# Reshaping a minibinder against an ABM domain-containing protein

The target is an ABM domain-containing protein from Eurotiales, or possibly one domain of it: MSTEPVCVISIRPKEGKFTELLNFVSPTLKEIQENVAGVVHAYEFVVSGKEEVIVLERFRSNNAMFNYFNSDYHEGLVNKLLPLAQEPIDIRSSANLDQLQDWKSGSQGGHFTV

The starting design is a helical minibinder of 81 residues: MTEEEIREAKRRYPRAMALAKRSYIIVLQAVNIQQLFGDEEKTKEFLRSMAKRKGIPLSEEDIEDVVRYAKWVLELRRRKQ

In silico complex, binder last:
């Protein structure tokens, strides 16, 4: 069972908040990578030509992702993020990288929608 | 989701949609947990824990409606592939 599930988050800043969003996300991802049990990688990148930040988080197991999403720490991060971001924030998870193919195809410069 | 799908969600899963108005993140994450585990009981566990953490009273009927909504959303995504 080789599952290192991936969570992909697409964040579009509120008007005038792009720099502030980047200043929040970058150090937060470093903090996550260093301190959250079960996180393998936490990366960010900016979508070329758009005010959109993509965050990719990879976990050692489904339970690691579950525990992170279900933590006070994660809730605190969301509460700090919401004032900076347009709603809805798009969060999708995948049991493997094949499911990210649909995200990449449909989110060129956009976001996933539920 | 299209406007038609949103209207259908409101008709079919009114308790899930009411929760989403309070916190769309809870409902969105429930969909992701259902996708990740494929197990209703894991999704219910997530919802109960999140509700307790946020101080949101959820009945078992609310929780079941959210689970049904999550499965419906995942089916919609599958059909669009």
């Amino acid at each position: 069972m080789s599952t290192e599930p991936v969570c992909v988050i697409s964040i579009r800043p509120k008007e005038g908040k792009f720099t502030e969003l980047l200043n929040f996300v970058s150090p937060t991802l470093k903090e996550i990578q260093e301190n959250v049990a079960g996180v393998v990688h936490a990366y960010e990148f900016v979508v070329s030509g758009k005010e959109e930040v993509i965050v990719l988080e990879r976990f050692r197991s489904n339970n690691a992702m579950f525990n992170y999403f279900n933590s006070d720490y994660h809730e605190g991060l969301v509460n700090k993020l919401l004032p900076l971001a347009q709603e809805p924030i798009d969060i999708r998870s995948s049991a493997n990288l094949d499911q990210l193919q649909d995200w990449k195809s449909g989110s060129q410069g956009g976001h996933f929608t539920v | 989701m299209t406007e038609e799908e949103i209207r259908e969600a409101k008709r079919r899963y009114p308790r899930a949609m009411a929760l989403a108005k309070r916190s769309y993140i809870i409902v969105l994450q429930a969909v992701n947990i259902q996708q990740l585990f494929g197990d209703e009981e894991k999704t219910k566990e997530f919802l109960r824990s999140m509700a307790k953490r946020k101080g949101i009273p959820l009945s078992e009927e609310d929780i079941e409606d959210v689970v049904r909504y999550a499965k419906w959303v995942l089916e919609l995504r599958r059909r669009k592939q």

The site combines a helical surface with a strand. The helical surface offers the target's aromatic F66 and F69, polar N62 and N70, and acidic D72 and E75, while the strand carries I91 and S93. The binder meets the site mainly through its helices 3 and 4.

All structures and outcomes here are computed from predicted interfaces, and none is measured. Each step makes one or more substitutions in the baseline, the best design so far, and is compared with it.

## Helix 4 and the far end of helix 3

What happens when K42R, R53W and K54Q are made together in helix 4?

The design ranks far lower, and the baseline stays. Originally, the binder's K42 rests on target F66, R53 hydrogen-bonds to target N70 and pairs with D72, and K54 forms a salt bridge with target E75. The variant has no reliably predicted placement. Removing positive charges beside an acidic patch is a plausible cause, though no single substitution can be blamed.

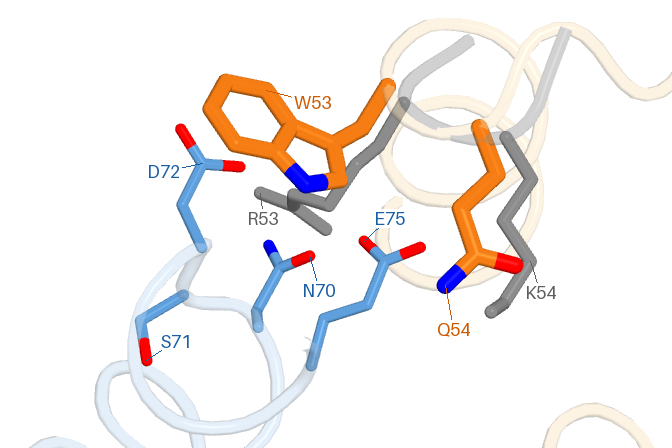
R53W and K54Q overlaid on the baseline pose near target N70, D72 and E75, with old side chains gray, new ones orange and target residues blue. Dashes in these pictures mark polar contacts in a single prediction; some don't hold up in repeat predictions, and the text doesn't count them.

What does the charge reversal K52E do in the same helix?

It ranks lower and is dropped. Neither lysine nor glutamate makes lasting contact with the target here. Elsewhere, binder R53 loses its packing against target N70, and binder R77 leaves target R92. The effect seems indirect, and the contacts do not show how it arises.

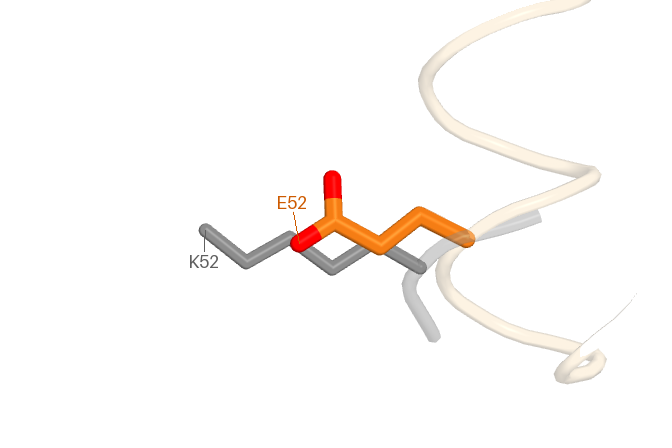
K52E on the binder, with no target residue near enough to draw.

How does L36H in helix 3 fare?

This variant ranks far lower, so leucine stays. Binder L36 lies against target P5, N62 and M65, and its backbone hydrogen-bonds to N62. With histidine, the prediction cannot place the binder with confidence. A polar ring probably suits this partly nonpolar surface less well than leucine does.

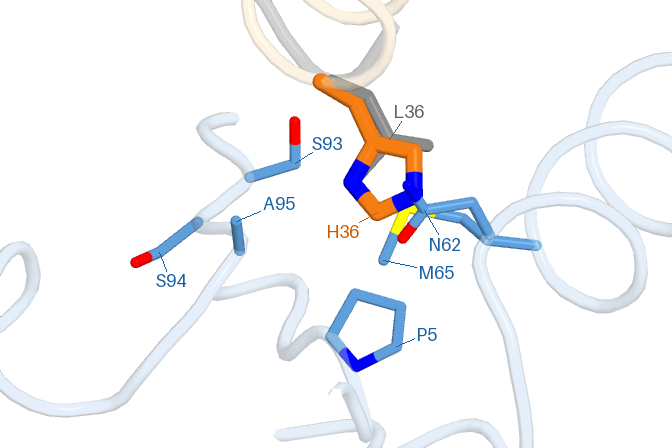
L36H overlaid on the baseline pose, with target P5, N62, M65 and S93.

## Helix 3 along the target strand

What comes of combining Y24R and L28D in helix 3 with Y69F in helix 5?

The combination ranks far lower and is discarded. In the baseline, binder Y24 leans on target E87 and P88 and hydrogen-bonds to the I89 backbone. Binder L28 covers target I91 and V114, while binder Y69 only grazes V114. No dependable pose remains afterward. Putting aspartate against hydrophobic side chains is likely costly, because its charge gives up water without gaining a partner, but this step does not isolate that effect.

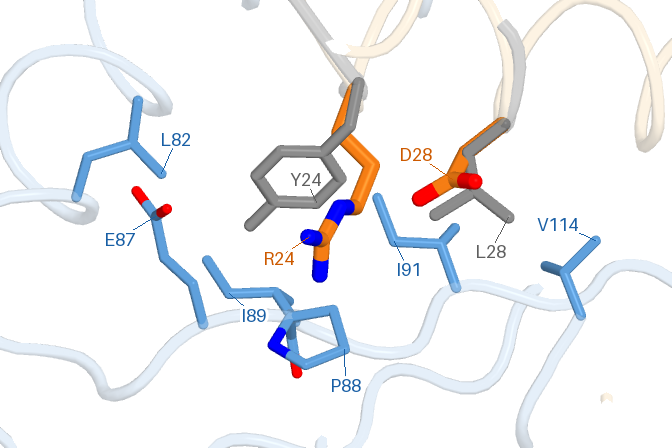
Y24R and L28D overlaid on the baseline pose, beside target E87, P88, I91 and V114.

And Q29A, Y69F and Q81H together?

They too rank far lower, and none is kept. Binder Q29 in helix 3 sits against target F69 and I91, the terminal Q81 hydrogen-bonds to target D102, and binder Y69 is peripheral. The variant's position on the target is uncertain. Alanine may leave a gap where glutamine was, although the other substitutions could contribute.

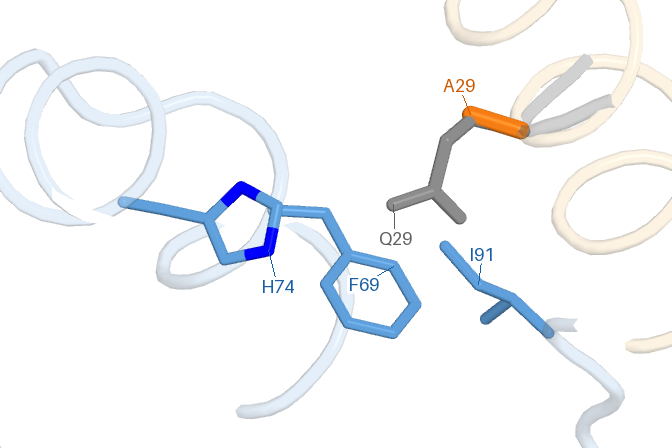
Q29A overlaid on the baseline pose, near target F69, H74 and I91.

What follows from N32D, which turns an amide into an acid?

The design ranks lower and is set aside. Binder N32 hydrogen-bonds to the backbone of target I91 and lies along R92 and S93. The aspartate variant adopts a different pose, in which D32 touches target V6 and forms a salt bridge with R58. Aspartate adds a charge and lacks the amide's hydrogen-bond donor, which may disfavor the original arrangement. A new salt bridge does not by itself make a better interface.

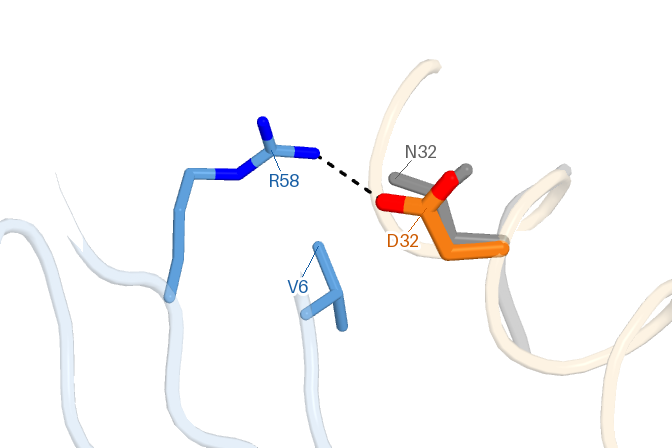
N32D with the old binder overlaid on the new pose, beside target V6 and R58.

## Around the target's aromatic patch

How do F37N, E45F and F46W affect the design?

Together they rank far lower, leaving the baseline unchanged. The original binder residues all touch target F66, with F37 also reaching target N62 and F46 reaching target F69 and N70. The variant finds no convincing pose. Lost packing at position 37 and crowding from the larger helix 4 side chains are both possible causes.

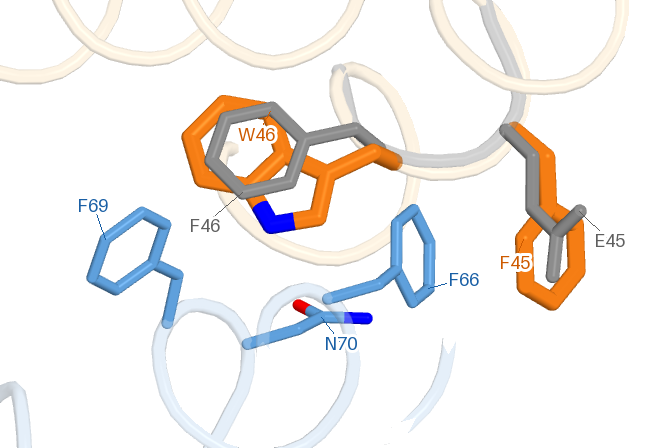
F46W and E45F overlaid on the baseline pose, against target F66, F69 and N70.

What about F37T alone, in helix 3?

It ranks far lower and is not carried forward. Phenylalanine reaches target N62 and F66, whereas the threonine variant cannot be placed reliably. Both small polar replacements tried at binder position 37 accompany large drops, and this one acts alone, suggesting that the ring's size and hydrophobic surface matter.

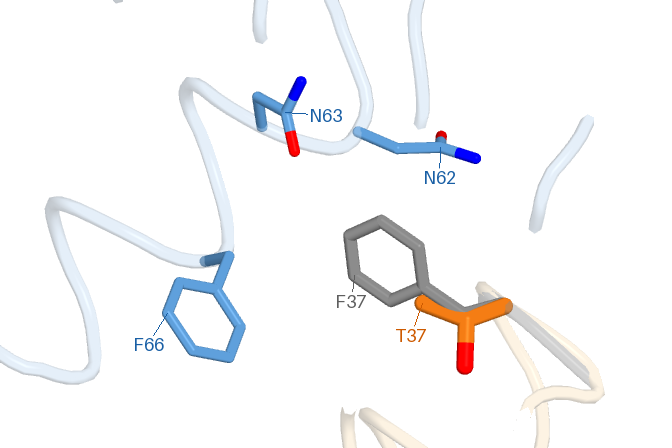
F37T overlaid on the baseline pose, near target N62, N63 and F66.

Where does F46L in helix 4 leave the design?

Far lower in the ranking, so phenylalanine is retained. Binder F46 spans target F66, F69 and N70, and with leucine the predicted pose becomes doubtful. Leucine is also hydrophobic, so the position appears to depend on the shape or reach of a flat ring among the target's own rings.

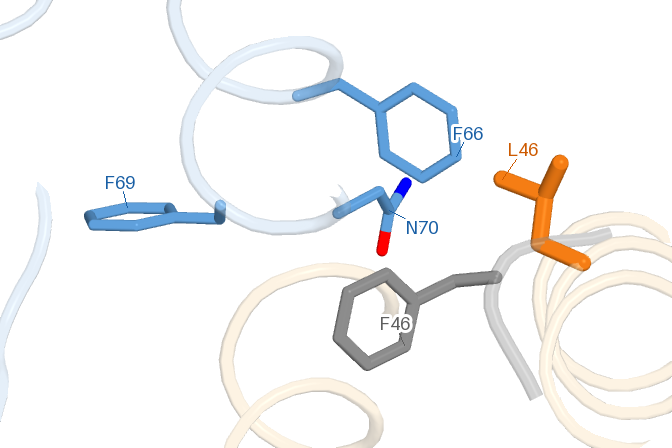
F46L with target F66, F69 and N70.

What is the effect of K42I, a turn earlier in that helix?

The variant ranks far lower and is dropped. Binder K42 lies against target F66, while the isoleucine version has no trustworthy placement. Lysine's flexible carbon chain can drape over a ring. Isoleucine branches close to the backbone and may fit less easily, but the contacts do not settle the cause.

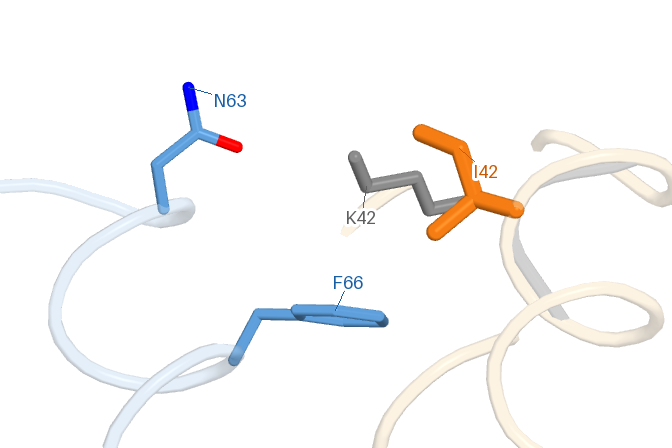
K42I overlaid on the baseline pose, beside target N63 and F66.

What if I25N in helix 3 accompanies F46L and M50E in helix 4?

This set ranks far lower, and the starting design remains the baseline. Binder I25 only brushes target V78 and I91, as binder M50 does target F69 and N70. The variant's contacts cannot be predicted with confidence. F46L already causes a large drop alone, so little can be concluded about the other substitutions.

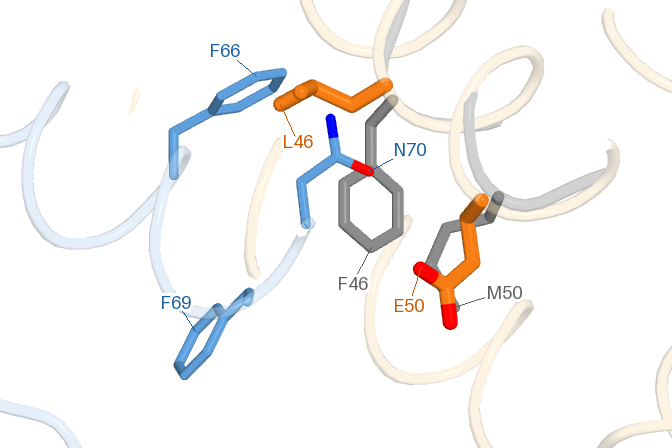
F46L and M50E overlaid on the baseline pose, near target F66, F69 and N70.

## The strand and the acidic edges

What do V31I and Q35N in helix 3 do alongside M50R in helix 4?

The design ranks higher and becomes the baseline, with all three substitutions carried forward. Where binder Q35 scarcely reaches target S93, the shorter N35 hydrogen-bonds to both its backbone and its side chain. Binder R50 turns methionine's glancing contact into packing and a backbone hydrogen bond at target N70, plus salt bridges with D72 and E75. Position 31 makes no steady contact before or after.

Elsewhere, binder I25 settles against target V78, and binder R53 loses its packing on target S71 and E75. The new polar contacts at positions 35 and 50 probably explain the gain, but their shares cannot be separated.

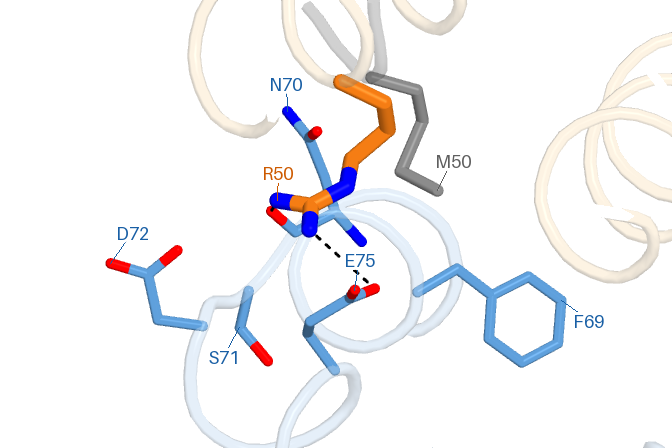
M50R with target F69, N70, D72 and E75.

How does N32T perform on this baseline?

It ranks far higher and is adopted. Binder N32 hydrogen-bonds to the target backbone at I91 and S93, whereas T32 nestles against target M65 and F69. Binder L36 trades its contact with target N62 for S93 and S94. Binder Q29 comes off target I91, and R50 loses its hydrogen bond to the target N70 backbone.

The design thus improves while giving up hydrogen bonds. Threonine's methyl group may suit the nonpolar surface of methionine and phenylalanine better than either asparagine or the charged aspartate tried earlier.

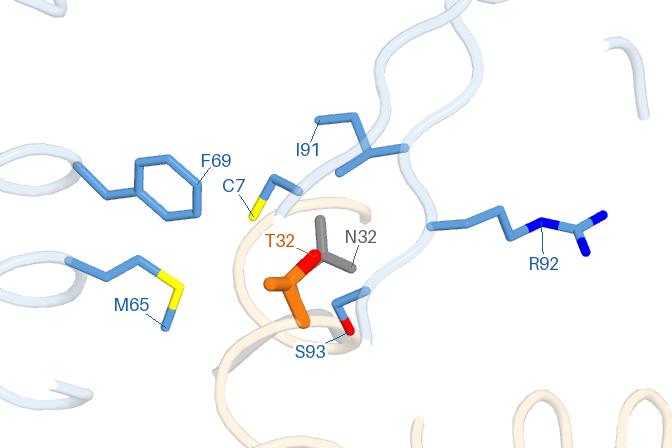
N32T among target M65, F69, I91 and S93.

What does Y24R do when made by itself?

This design ranks higher and takes over as the baseline. Binder Y24 rests on target L82, E87, P88 and I89, with a hydrogen bond to the I89 backbone. R24 replaces these contacts with a salt bridge to target E87, and the pose shifts. Binder I33 gains target F69, and N35 gains hydrogen bonds with target I91 and N96. Meanwhile binder I25, L28 and Q29 lose their packing on target L82, I91 and F69, respectively.

The gain may come from the charge pair, the shift or both. The earlier drop with Y24R, L28D and Y69F could therefore reflect its companion substitutions, although the baseline also differs.

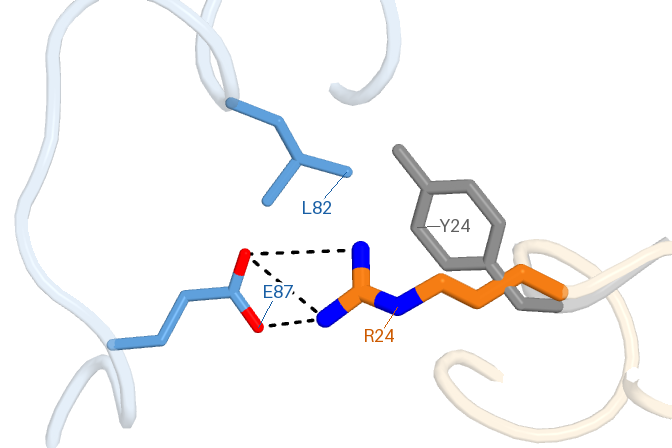
Y24R with the old binder overlaid on the new pose, near target L82 and E87.

## Where helices 3 and 4 meet the target

What changes with K42F?

The ranking is about the same, and the baseline keeps lysine. Both side chains lie against target F66, so the added ring finds no new partner and brings no evident advantage.

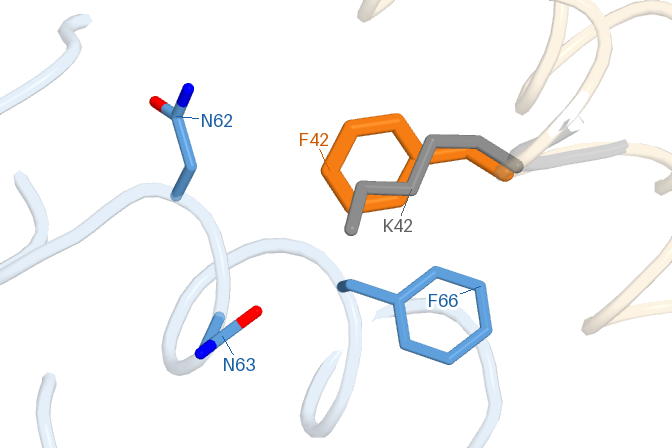
K42F beside target N62, N63 and F66.

How does the design respond to L36R?

It ranks far lower, and leucine stays. Binder L36 is now surrounded by target M65, F69, I91 and S93, with its backbone hydrogen-bonded to S93. The arginine variant yields no credible pose. As with histidine, the likely problem is a bulkier, more polar group in a mostly hydrophobic space.

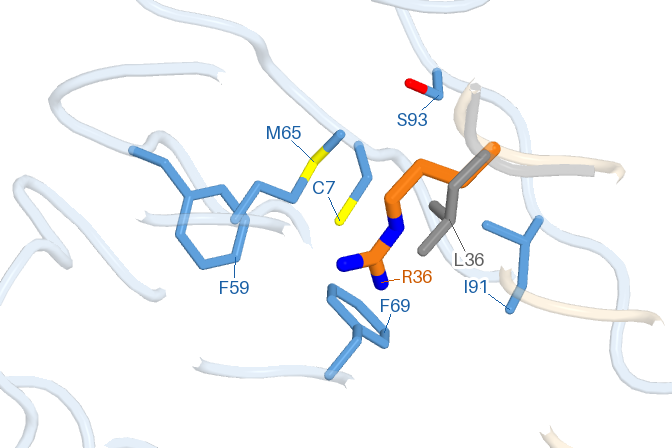
L36R overlaid on the baseline pose, among target M65, F69, I91 and S93.

And what does K42L do?

It ranks roughly level with the baseline and is not adopted. Leucine touches target F66 just as lysine does, so the positive charge seems dispensable here. The drop with isoleucine may reflect its branching or the earlier baseline in which it is tested.

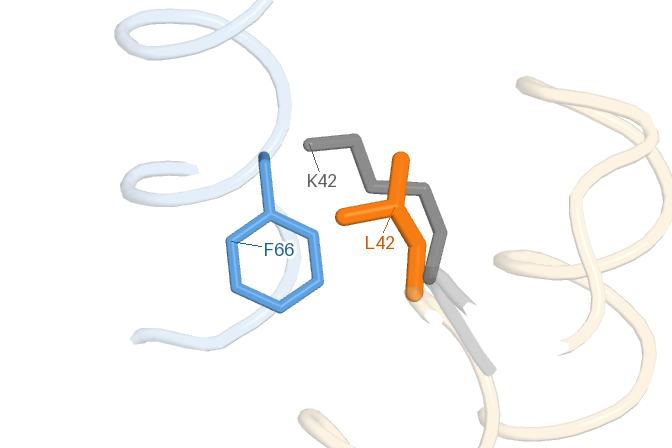
K42L against target F66.

## The interface as a whole

The best design carries Y24R, V31I, N32T, Q35N and M50R. It ranks far higher than the start, and its interface is predicted with confidence.

Its sequence is: MTEEEIREAKRRYPRAMALAKRSRIIVLQAITIQNLFGDEEKTKEFLRSRAKRKGIPLSEEDIEDVVRYAKWVLELRRRKQ

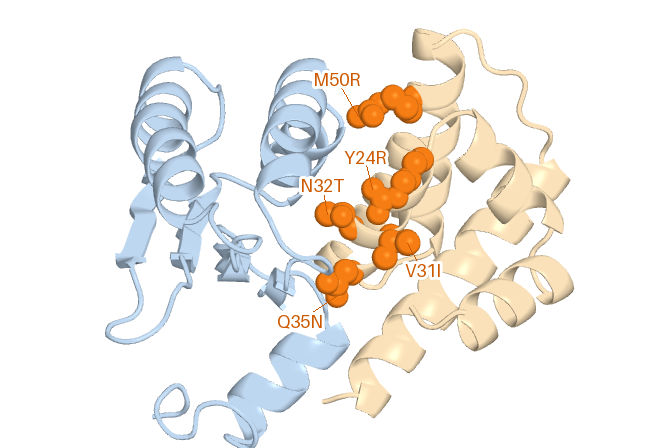
The final complex, with the target pale blue, the binder pale orange and side chains that differ from the start as orange spheres.

What does this target want from a binder?

The predictions favor a closely fitted hydrophobic center over target M65, F66, F69 and I91. On the binder, that means leucine at 36, phenylalanine at 37 and 46, and a small, uncharged threonine at 32, supported by I33. Binder I25 and L28 extend the packing to target V78 and L82. Position 42 is more tolerant in the final design, accepting lysine, leucine or phenylalanine.

Around that center, the predictions favor positive side chains facing the target's acids: binder R24 at E87, R50 and K54 at E75, and R53 at D72. Neutral polar residues add hydrogen bonds, from binder Q29 to target H74, N35 to target I91, N96 and Q99, and S49 to target N70. Several of these roles rest on modelled contacts or combined substitutions alone.

The predictions disfavor polar or charged residues at binder position 36, smaller side chains at 37 or 46, and acidic ones at 32 or 52. In the starting design, they also disfavor isoleucine at 42 and combinations that put an acid at 28 or strip the positive charges from 53 and 54.